# Shaping a minibinder against the copper chaperone PCu(A)C

The surface in question is a patch of β-strands and adjoining loops on the copper chaperone PCu(A)C from Methylocella tundrae. It mixes charged side chains with a few aromatic and aliphatic ones. The binder is a helical protein of 71 residues.

Target sequence: MQVGHNNAVMASRAERSNTQSGEASSPNELPSSLRPIATAALAWLAGSAPAPLHADPQSLTVTHAWTESRMEVPADAPLYMTITNAGDSDDQLLRVHCPVANFTEKRTIDQGEGAPASREIKSIPIAAHGTVVLTANTFHVMLLKTTQKLESGTRFTCSAAFKNAGKIDIEVSVEPRSNS

Starting binder: QIKKIKSKEAALEWLDNNEDKKGTLMGYAYDALENAKTAKQVEDHYEKLKEYDEEFADAVYAILKEILAQQ

Predicted complex (target, then binder):
């Protein structure tokens, strides 16, 4: 019964032993991080700007919602966010409605050959006590055929409908696309 | 029936009462009602909905045309 979470301990220990004598990893100071640049800025560690977790007593929160600047109309732009479910029950993101776009779609990345990189999906699962980070390479939302400019430095509101948490307003920040 | 639906607010309320539809399709319908402002946009929304669910698309299309006429 408790086997599921207790057995995860073995994995933790393996990770621990790896780091102890491997402190060389950091001192390895490899000249070029060897790894592909932190894709999706996983490096921002999701801790950069936790949304108003305290502003909503709900156990499900949305933080760091942002899209890329698009000065042309119509345009397509990705919508990214971090969804945290601190509750004891699973939830699902059913819909996102953004008045600034004709369509919004939930998508996932399909590794299949010949298929588009993203595939539309019906809902995004948010496990109890879980966090889902929407990125270009994972679950994400697309704003399609915008109806107004998305100017860098501005914000707009979307509404997210969750199966259990209901509708939650999301404040979306428009950020510049150029980023080295 | 959609007989009493003559405004965006009434249509949005109708959508909330019909949440038994698939989440993706309802999302498209909601977006269309909020954002379709030109005849071209109305046709684009209709074609997308129709490919997904033709019967539902026809219902939303009637509402979209009515909203467009109010502009």
């Amino acid at each position: 019964m408790q086997v599921g979470h207790n057995n995860a301990v073995m994995a933790s220990r393996a990770e621990r032993s790896n780091t102890q004598s491997g402190e060389a990893s950091s001192p390895n100071e490899l000249p070029s991080s060897l790894r592909p640049i932190a894709t999706a800025a996983l490096a921002w560690l999701a801790g950069s700007a936790p949304a108003p977790l305290h502003a909503d007593p709900q156990s499900l929160t949305v933080t760091h919602a942002w899209t890329e600047s698009r000065m042309e109309v119509p345009a397509d732009a990705p919508l990214y966010m971090t969804i945290t479910n601190a509750g004891d029950s699973d939830d699902q993101l059913l819909r996102v409605h953004c008045p600034v776009a004709n369509f919004t779609e939930k998508r996932t990345i399909d590794q299949g050959e010949g298929a588009p990189a993203s595939r539309e999906i019906k809902s995004i699962p948010i496990a109890a006590h879980g966090t889902v980070v929407l990125t270009a390479n994972t679950f994400h939302v697309m704003l399609l055929k915008t109806t107004q400019k998305l100017e860098s430095g501005t914000r707009f509101t979307c509404s997210a409908a969750f199966k259990n948490a209901g509708k939650i307003d999301i404040e979306v920040s428009v950020e510049p696309r150029s980023n080295s | 029936q959609i007989k009493k639906i003559k405004s965006k607010e009434a249509a949005l309320e109708w959508l909330d009462n019909n949440e038994d539809k698939k989440g993706t399709l309802m999302g498209y319908a909601y977006d269309a009602l909020e954002n379709a402002k030109t005849a071209k946009q109305v046709e684009d929304h209709y074609e997308k909905l129709k490919e997904y669910d033709e019967e539902f698309a026809d219902a939303v299309y009637a509402i979209l045309k009515e909203i467009l006429a109010q502009q």

All structures and effects described here are computed, not measured, and come from a model's assessment of the predicted interface. Each mutant is built on and compared with the template, the best design so far. The first template is the starting binder, which the model cannot place reliably on the target. Substituted residues always belong to the binder.

## 1. Asn35 to Thr, Lys48 to Ile

Asn35 lies in helix 2 and Lys48 in helix 3, neither with a known partner. The mutant is expected to be a weaker binder. Its placement also remains uncertain, so no contacts explain the decline.

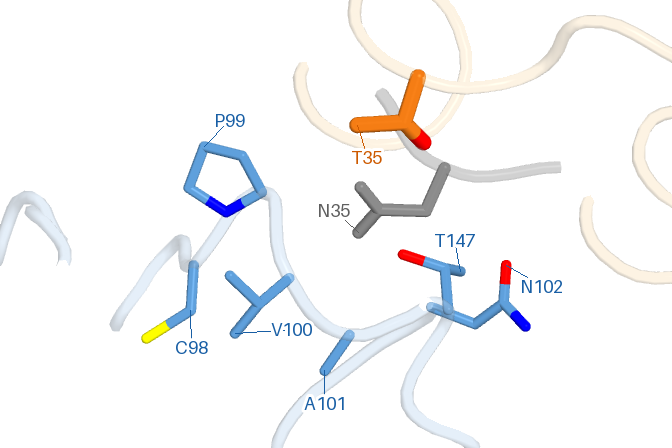
Asn35 to Thr near target Pro99, Ala101 and Asn102, with the old side chain gray, the new one orange and target residues blue. The close-ups each come from a single predicted structure, whose polar contacts are dashed; some don't hold up in repeat predictions, and the text doesn't count them.

## 2. Thr24 to Ile, His45 to Asn

Thr24 in helix 2 loses its hydroxyl, and His45 in helix 3 loses its ring. Neither has established contacts. Together the substitutions are predicted to weaken binding. No dependable complex emerges, and this mutant alone cannot show which is responsible.

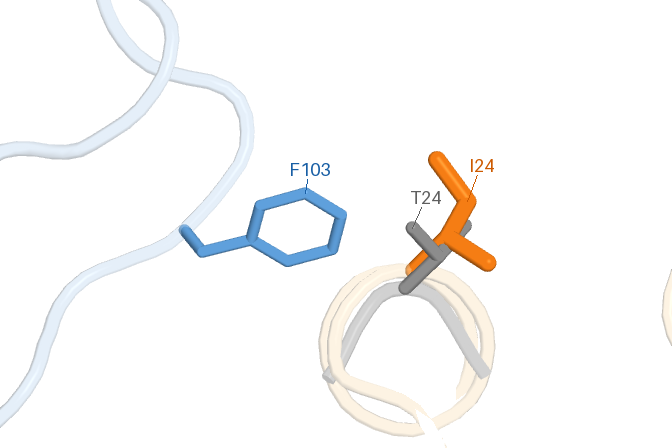
Thr24 to Ile with target Phe103, the old binder overlaid on the new pose.

## 3. Thr24 to Ser, Tyr30 to Glu, Asn35 to Lys

These helix 2 substitutions remove a methyl group and introduce two charges, at positions with no assigned partners. The combination is expected to reduce affinity. The binder still has no settled position, leaving the cause open.

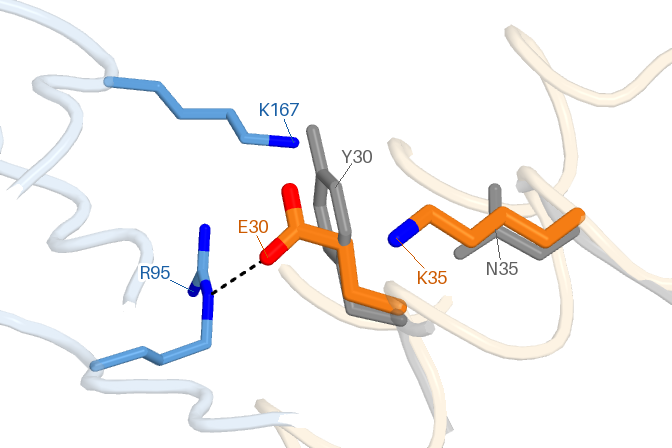
Asn35 to Lys and Tyr30 to Glu with target Arg95 and Lys167, the old binder overlaid on the new pose.

## 4. Asp44 to Glu

Asp44 in helix 3, also without known contacts, grows by one methylene and keeps its charge. A weaker binder is expected. The structure is too uncertain to say why, and the starting binder remains the template.

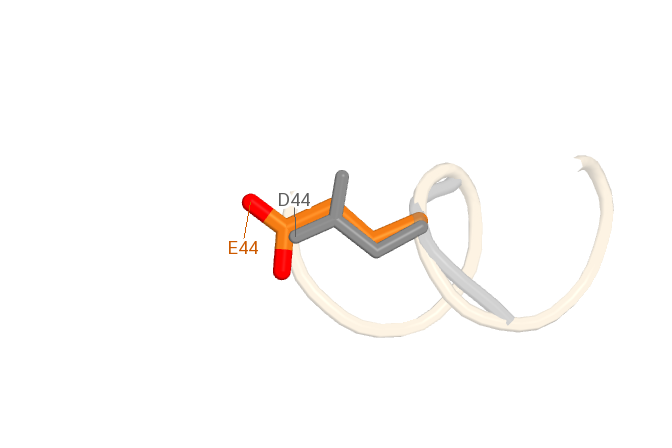
Asp44 to Glu, the old binder overlaid on the new pose, with no target residue close enough to draw.

## 5. Thr24 to Ile

Thr24, still without a defined partner, is now replaced on its own. This substitution is predicted to strengthen binding, and the mutant becomes the template.

The binder now docks convincingly, with Ile24 against target Glu120, Ile121 and Lys122. Isoleucine probably suits the nonpolar parts of these residues, since even glutamate and lysine have hydrocarbon stems. Mutant 2 differs only by Asn45, which suggests that His45 matters too.

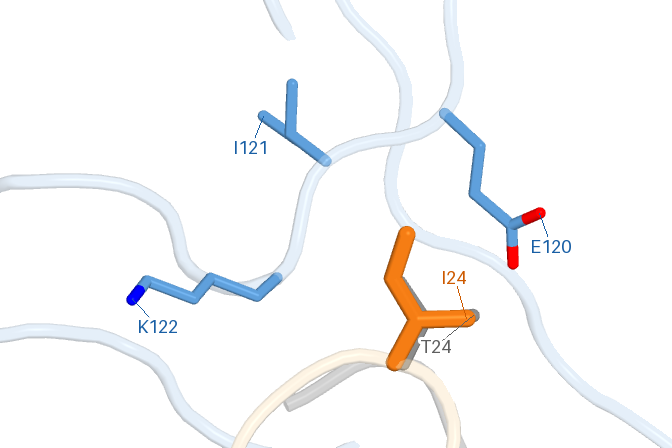
Thr24 to Ile with target Glu120, Ile121 and Lys122, the old binder overlaid on the new pose.

## 6. Gly23 to Pro

Gly23, near the start of helix 2, just grazes target Lys122. Proline here is expected to reduce affinity sharply. The docking becomes unreliable, perhaps because this template cannot accommodate a stiffer backbone beside Ile24.

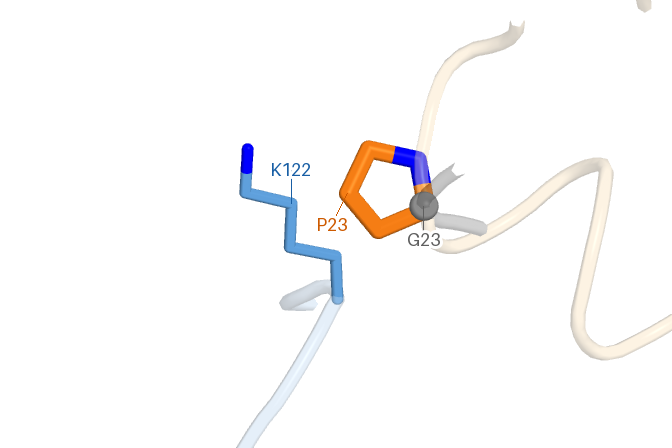
Gly23 to Pro with target Lys122, the mutant overlaid on the template's pose.

## 7. Glu19 to Arg, Tyr28 to Ser

Glu19 in helix 1 has no lasting contact. Tyr28 in helix 2 rests against target Phe103, Glu105 and Glu120 and hydrogen-bonds to both glutamates. The mutant is expected to be a much weaker binder, with no clear docking position. Serine has neither tyrosine's ring nor its reach, a likely cause, although the charge reversal at position 19 may contribute.

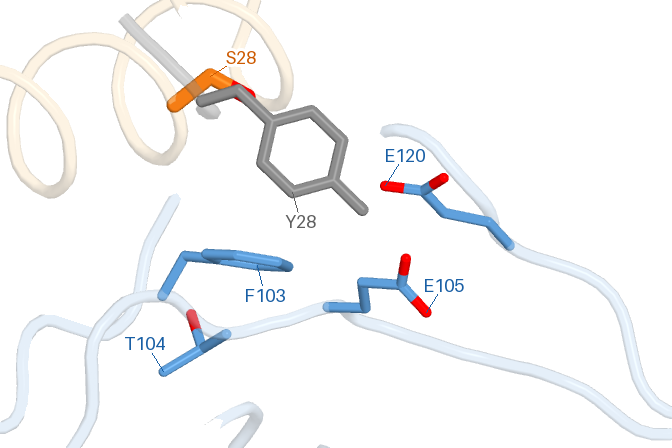
Tyr28 to Ser with target Phe103, Glu105 and Glu120.

## 8. Asp44 to Glu

In the Ile24 template, Asp44 makes only a glancing contact with target Phe103. Lengthening it is predicted to weaken binding greatly. The model can no longer place the binder, a loss that so slight a contact does not explain.

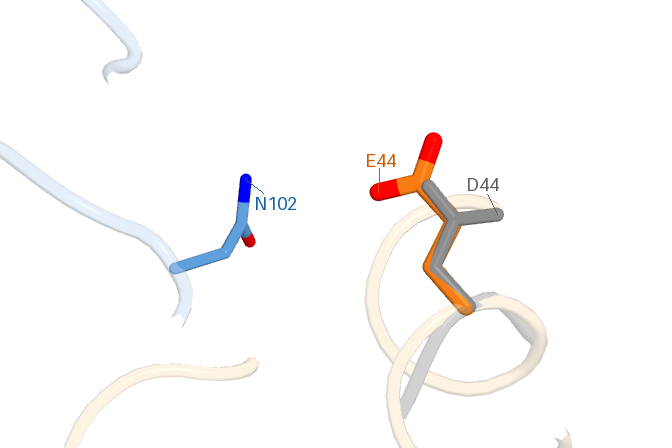
Asp44 to Glu with target Asn102, the mutant overlaid on the template's pose.

## 9. Ile24 to Met, Tyr28 to Leu

Ile24 covers target Glu120 to Lys122, while Tyr28 lies against target Phe103 and bonds to Glu105 and Glu120. A large reduction in affinity is expected from this pair, and the defined complex disappears. Leucine cannot make tyrosine's hydrogen bonds, and flexible methionine may fit less snugly than isoleucine. Either could be responsible.

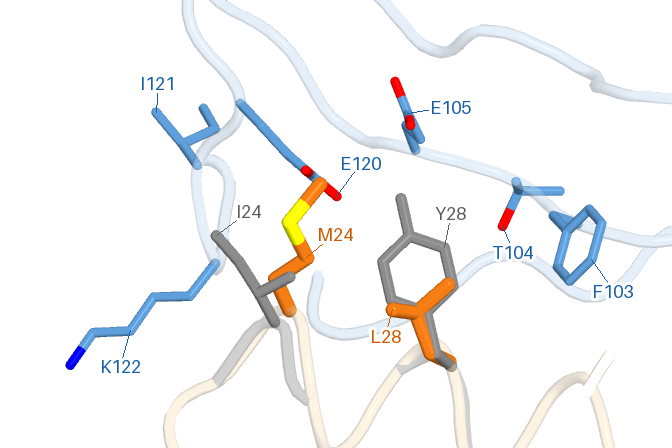
Ile24 to Met and Tyr28 to Leu with target Phe103, Glu105 and Glu120 to Lys122, the mutant overlaid on the template's pose.

## 10. Glu54 to Pro

Glu54 sits in helix 4 and makes no consistent contact with the target. The substitution is predicted to weaken binding severely, and the placement turns uncertain. Contacts offer no reason, but proline lacks a backbone amide hydrogen and may disturb the binder's fold.

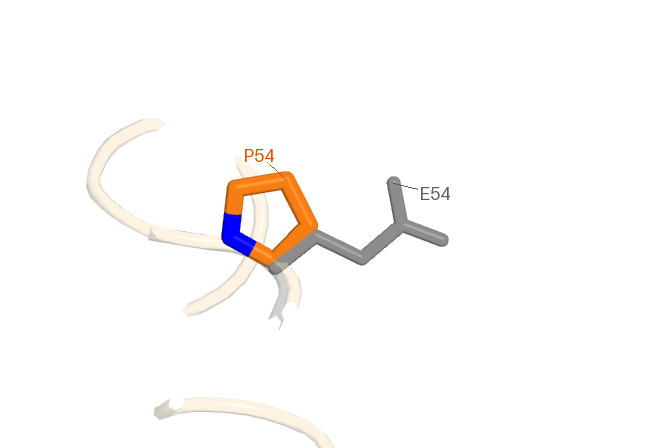
Glu54 to Pro, the mutant overlaid on the template's pose, with no target residue close enough to draw.

## 11. Glu34 to Tyr, Asn35 to Ala, Lys48 to Pro

Glu34 in helix 2 leans on target His97. Asn35 hydrogen-bonds to that histidine and to the backbone of target Ala101 and Asn102, while Lys48 lies along target Phe103. This is expected to be a far weaker binder, without a trustworthy docked structure. Alanine cannot keep the side-chain bonds, proline may kink helix 3, and tyrosine may crowd the histidine. Their effects cannot be separated.

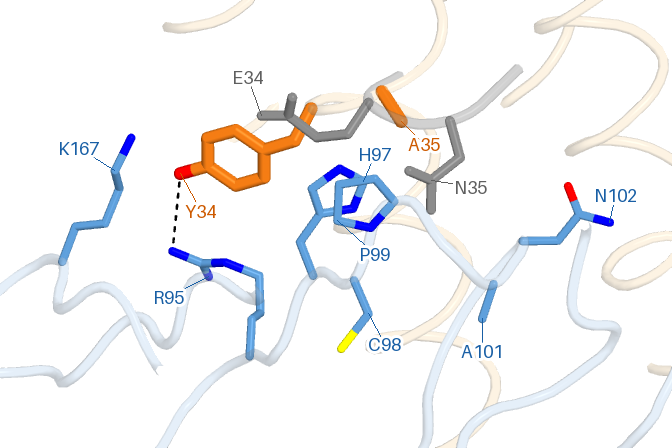
Asn35 to Ala and Glu34 to Tyr with target His97, Ala101 and Asn102.

## 12. Lys21 to Asp, Lys22 to Arg, Ile24 to Gln

Lys21 in helix 1 and Lys22 in the following loop have no stable partners, whereas Ile24 contacts target Glu120 to Lys122. Predicted affinity is essentially unchanged, so the template stays.

Asp21 and Arg22 likewise find no partners. Gln24 still touches target Glu120, and it hydrogen-bonds to target Lys106 and the backbone of Thr104 and Lys106. Binder Asp16 and Tyr30 gain a salt bridge and a hydrogen bond, respectively, with target Arg95, but Asn35 loses its bonds to target His97 and Asn102. Gains and losses seem to cancel.

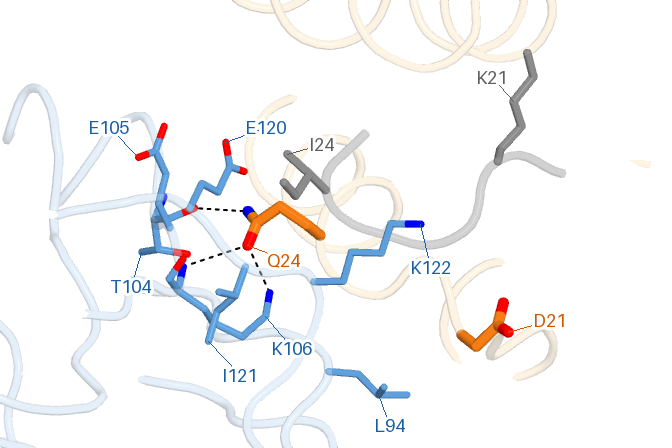
Ile24 to Gln and Lys21 to Asp with target Thr104, Lys106 and Glu120 to Lys122.

## 13. Tyr52 to His

Tyr52 in helix 3 hydrogen-bonds to target Glu120. Histidine is expected to reduce affinity substantially, and no reliable docking remains. The shorter side chain probably falls short of the glutamate.

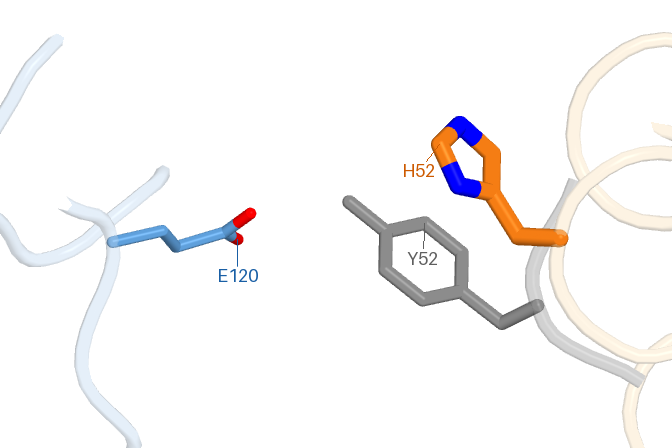
Tyr52 to His with target Glu120, the mutant overlaid on the template's pose.

## 14. Gly23 to Pro, Glu34 to Met

Gly23 brushes target Lys122, and Glu34 rests on target His97. The mutant is expected to be a much stronger binder and becomes the template.

Pro23 nestles against target Leu94 and Lys122, and Met34 keeps the His97 contact. Binder Asp16 gains a salt bridge to target Arg95, while Glu19 reaches target Leu94 and Tyr30 reaches target His97. Proline alone was unfavorable in mutant 6, so Met34 makes the difference when Pro23 is present. An uncharged side chain may sit better on the histidine, letting the proline settle. Met34 is not tested alone.

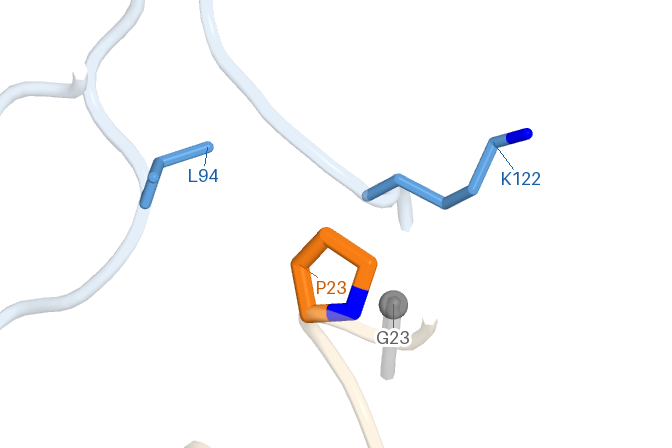
Gly23 to Pro with target Leu94 and Lys122.

## 15. Tyr28 to Val

Tyr28 contacts target Phe103 and hydrogen-bonds to target Glu105 and Glu120. Valine is predicted to weaken binding drastically, leaving the binder's position unresolved. This single substitution agrees with mutants 7 and 9: the site appears to need both a long aromatic side chain and its hydroxyl.

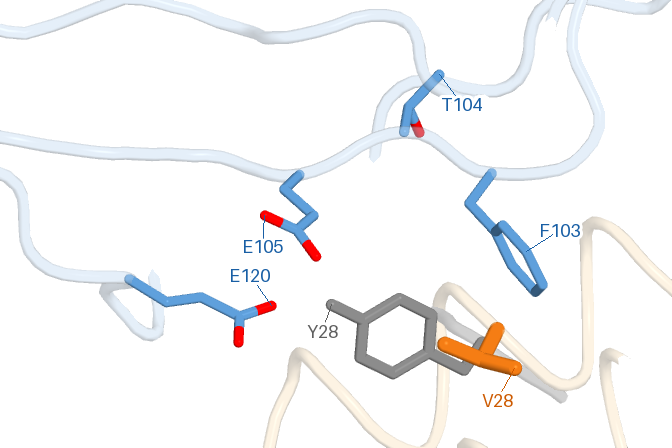
Tyr28 to Val with target Phe103, Glu105 and Glu120, the mutant overlaid on the template's pose.

## 16. Met26 to Tyr, Lys40 to Glu, Asp44 to Glu

Met26 in helix 2 and Lys40 in helix 3 have no persistent contacts, and Asp44 skims target Phe103 and Lys145. The three substitutions are expected to enhance affinity and are carried forward.

Glu44 forms a salt bridge with target Lys145, though binder His45 loses a hydrogen bond to target Asn102. Tyr26 and Glu40 have no steady partners. The longer acid may help, but it was unfavorable alone in mutants 4 and 8, so any benefit probably depends on the surrounding substitutions.

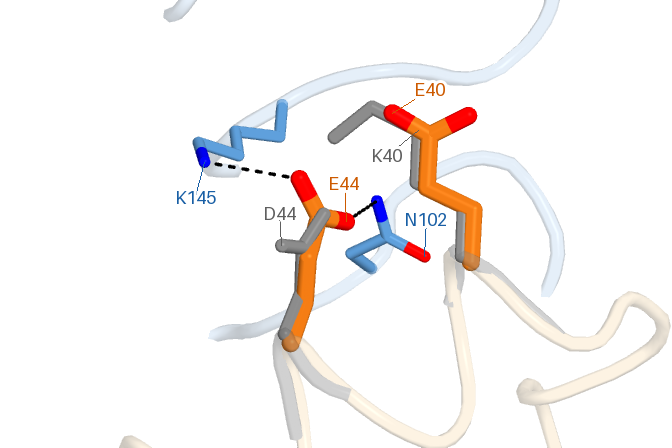
Asp44 to Glu and Lys40 to Glu with target Asn102 and Lys145.

## What this target wants from a binder

Mutant 16 is the best design, with a confidently modelled interface and far stronger predicted binding than the start. It carries Pro23, Ile24, Tyr26, Met34, Glu40 and Glu44.

Final binder: QIKKIKSKEAALEWLDNNEDKKPILYGYAYDALMNAKTAEQVEEHYEKLKEYDEEFADAVYAILKEILAQQ

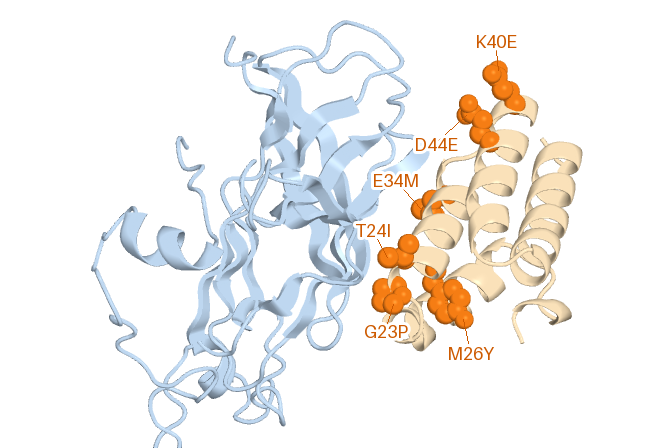
The final complex, with the target pale blue, the binder pale orange and side chains that differ from the start as orange spheres.

The predictions favor tyrosines at binder positions 28 and 52, both hydrogen-bonding to target Glu120, with Tyr28 also engaging target Phe103 and Glu105. They favor isoleucine at position 24 against target Glu120 to Lys122, although glutamine is tolerated in one combination. Pro23 over target Leu94 is favored together with Met34 on target His97.

In the final model, binder Asp31 and Asn35 hydrogen-bond to the target backbone, while His45 and Lys48 lie against target Phe103. Acidic side chains meet the basic rim: binder Asp16 pairs with target Arg95 and Lys167, Glu19 with Arg95, and Glu44 with Lys145. Several of these roles rest on modelled contacts alone.

The predictions argue against shortening either key tyrosine, replacing His45 with asparagine, or putting proline at position 54 and possibly 48. They also caution against judging a substitution in only one setting, since Pro23 and Glu44 are each unfavorable alone yet both belong to the best design.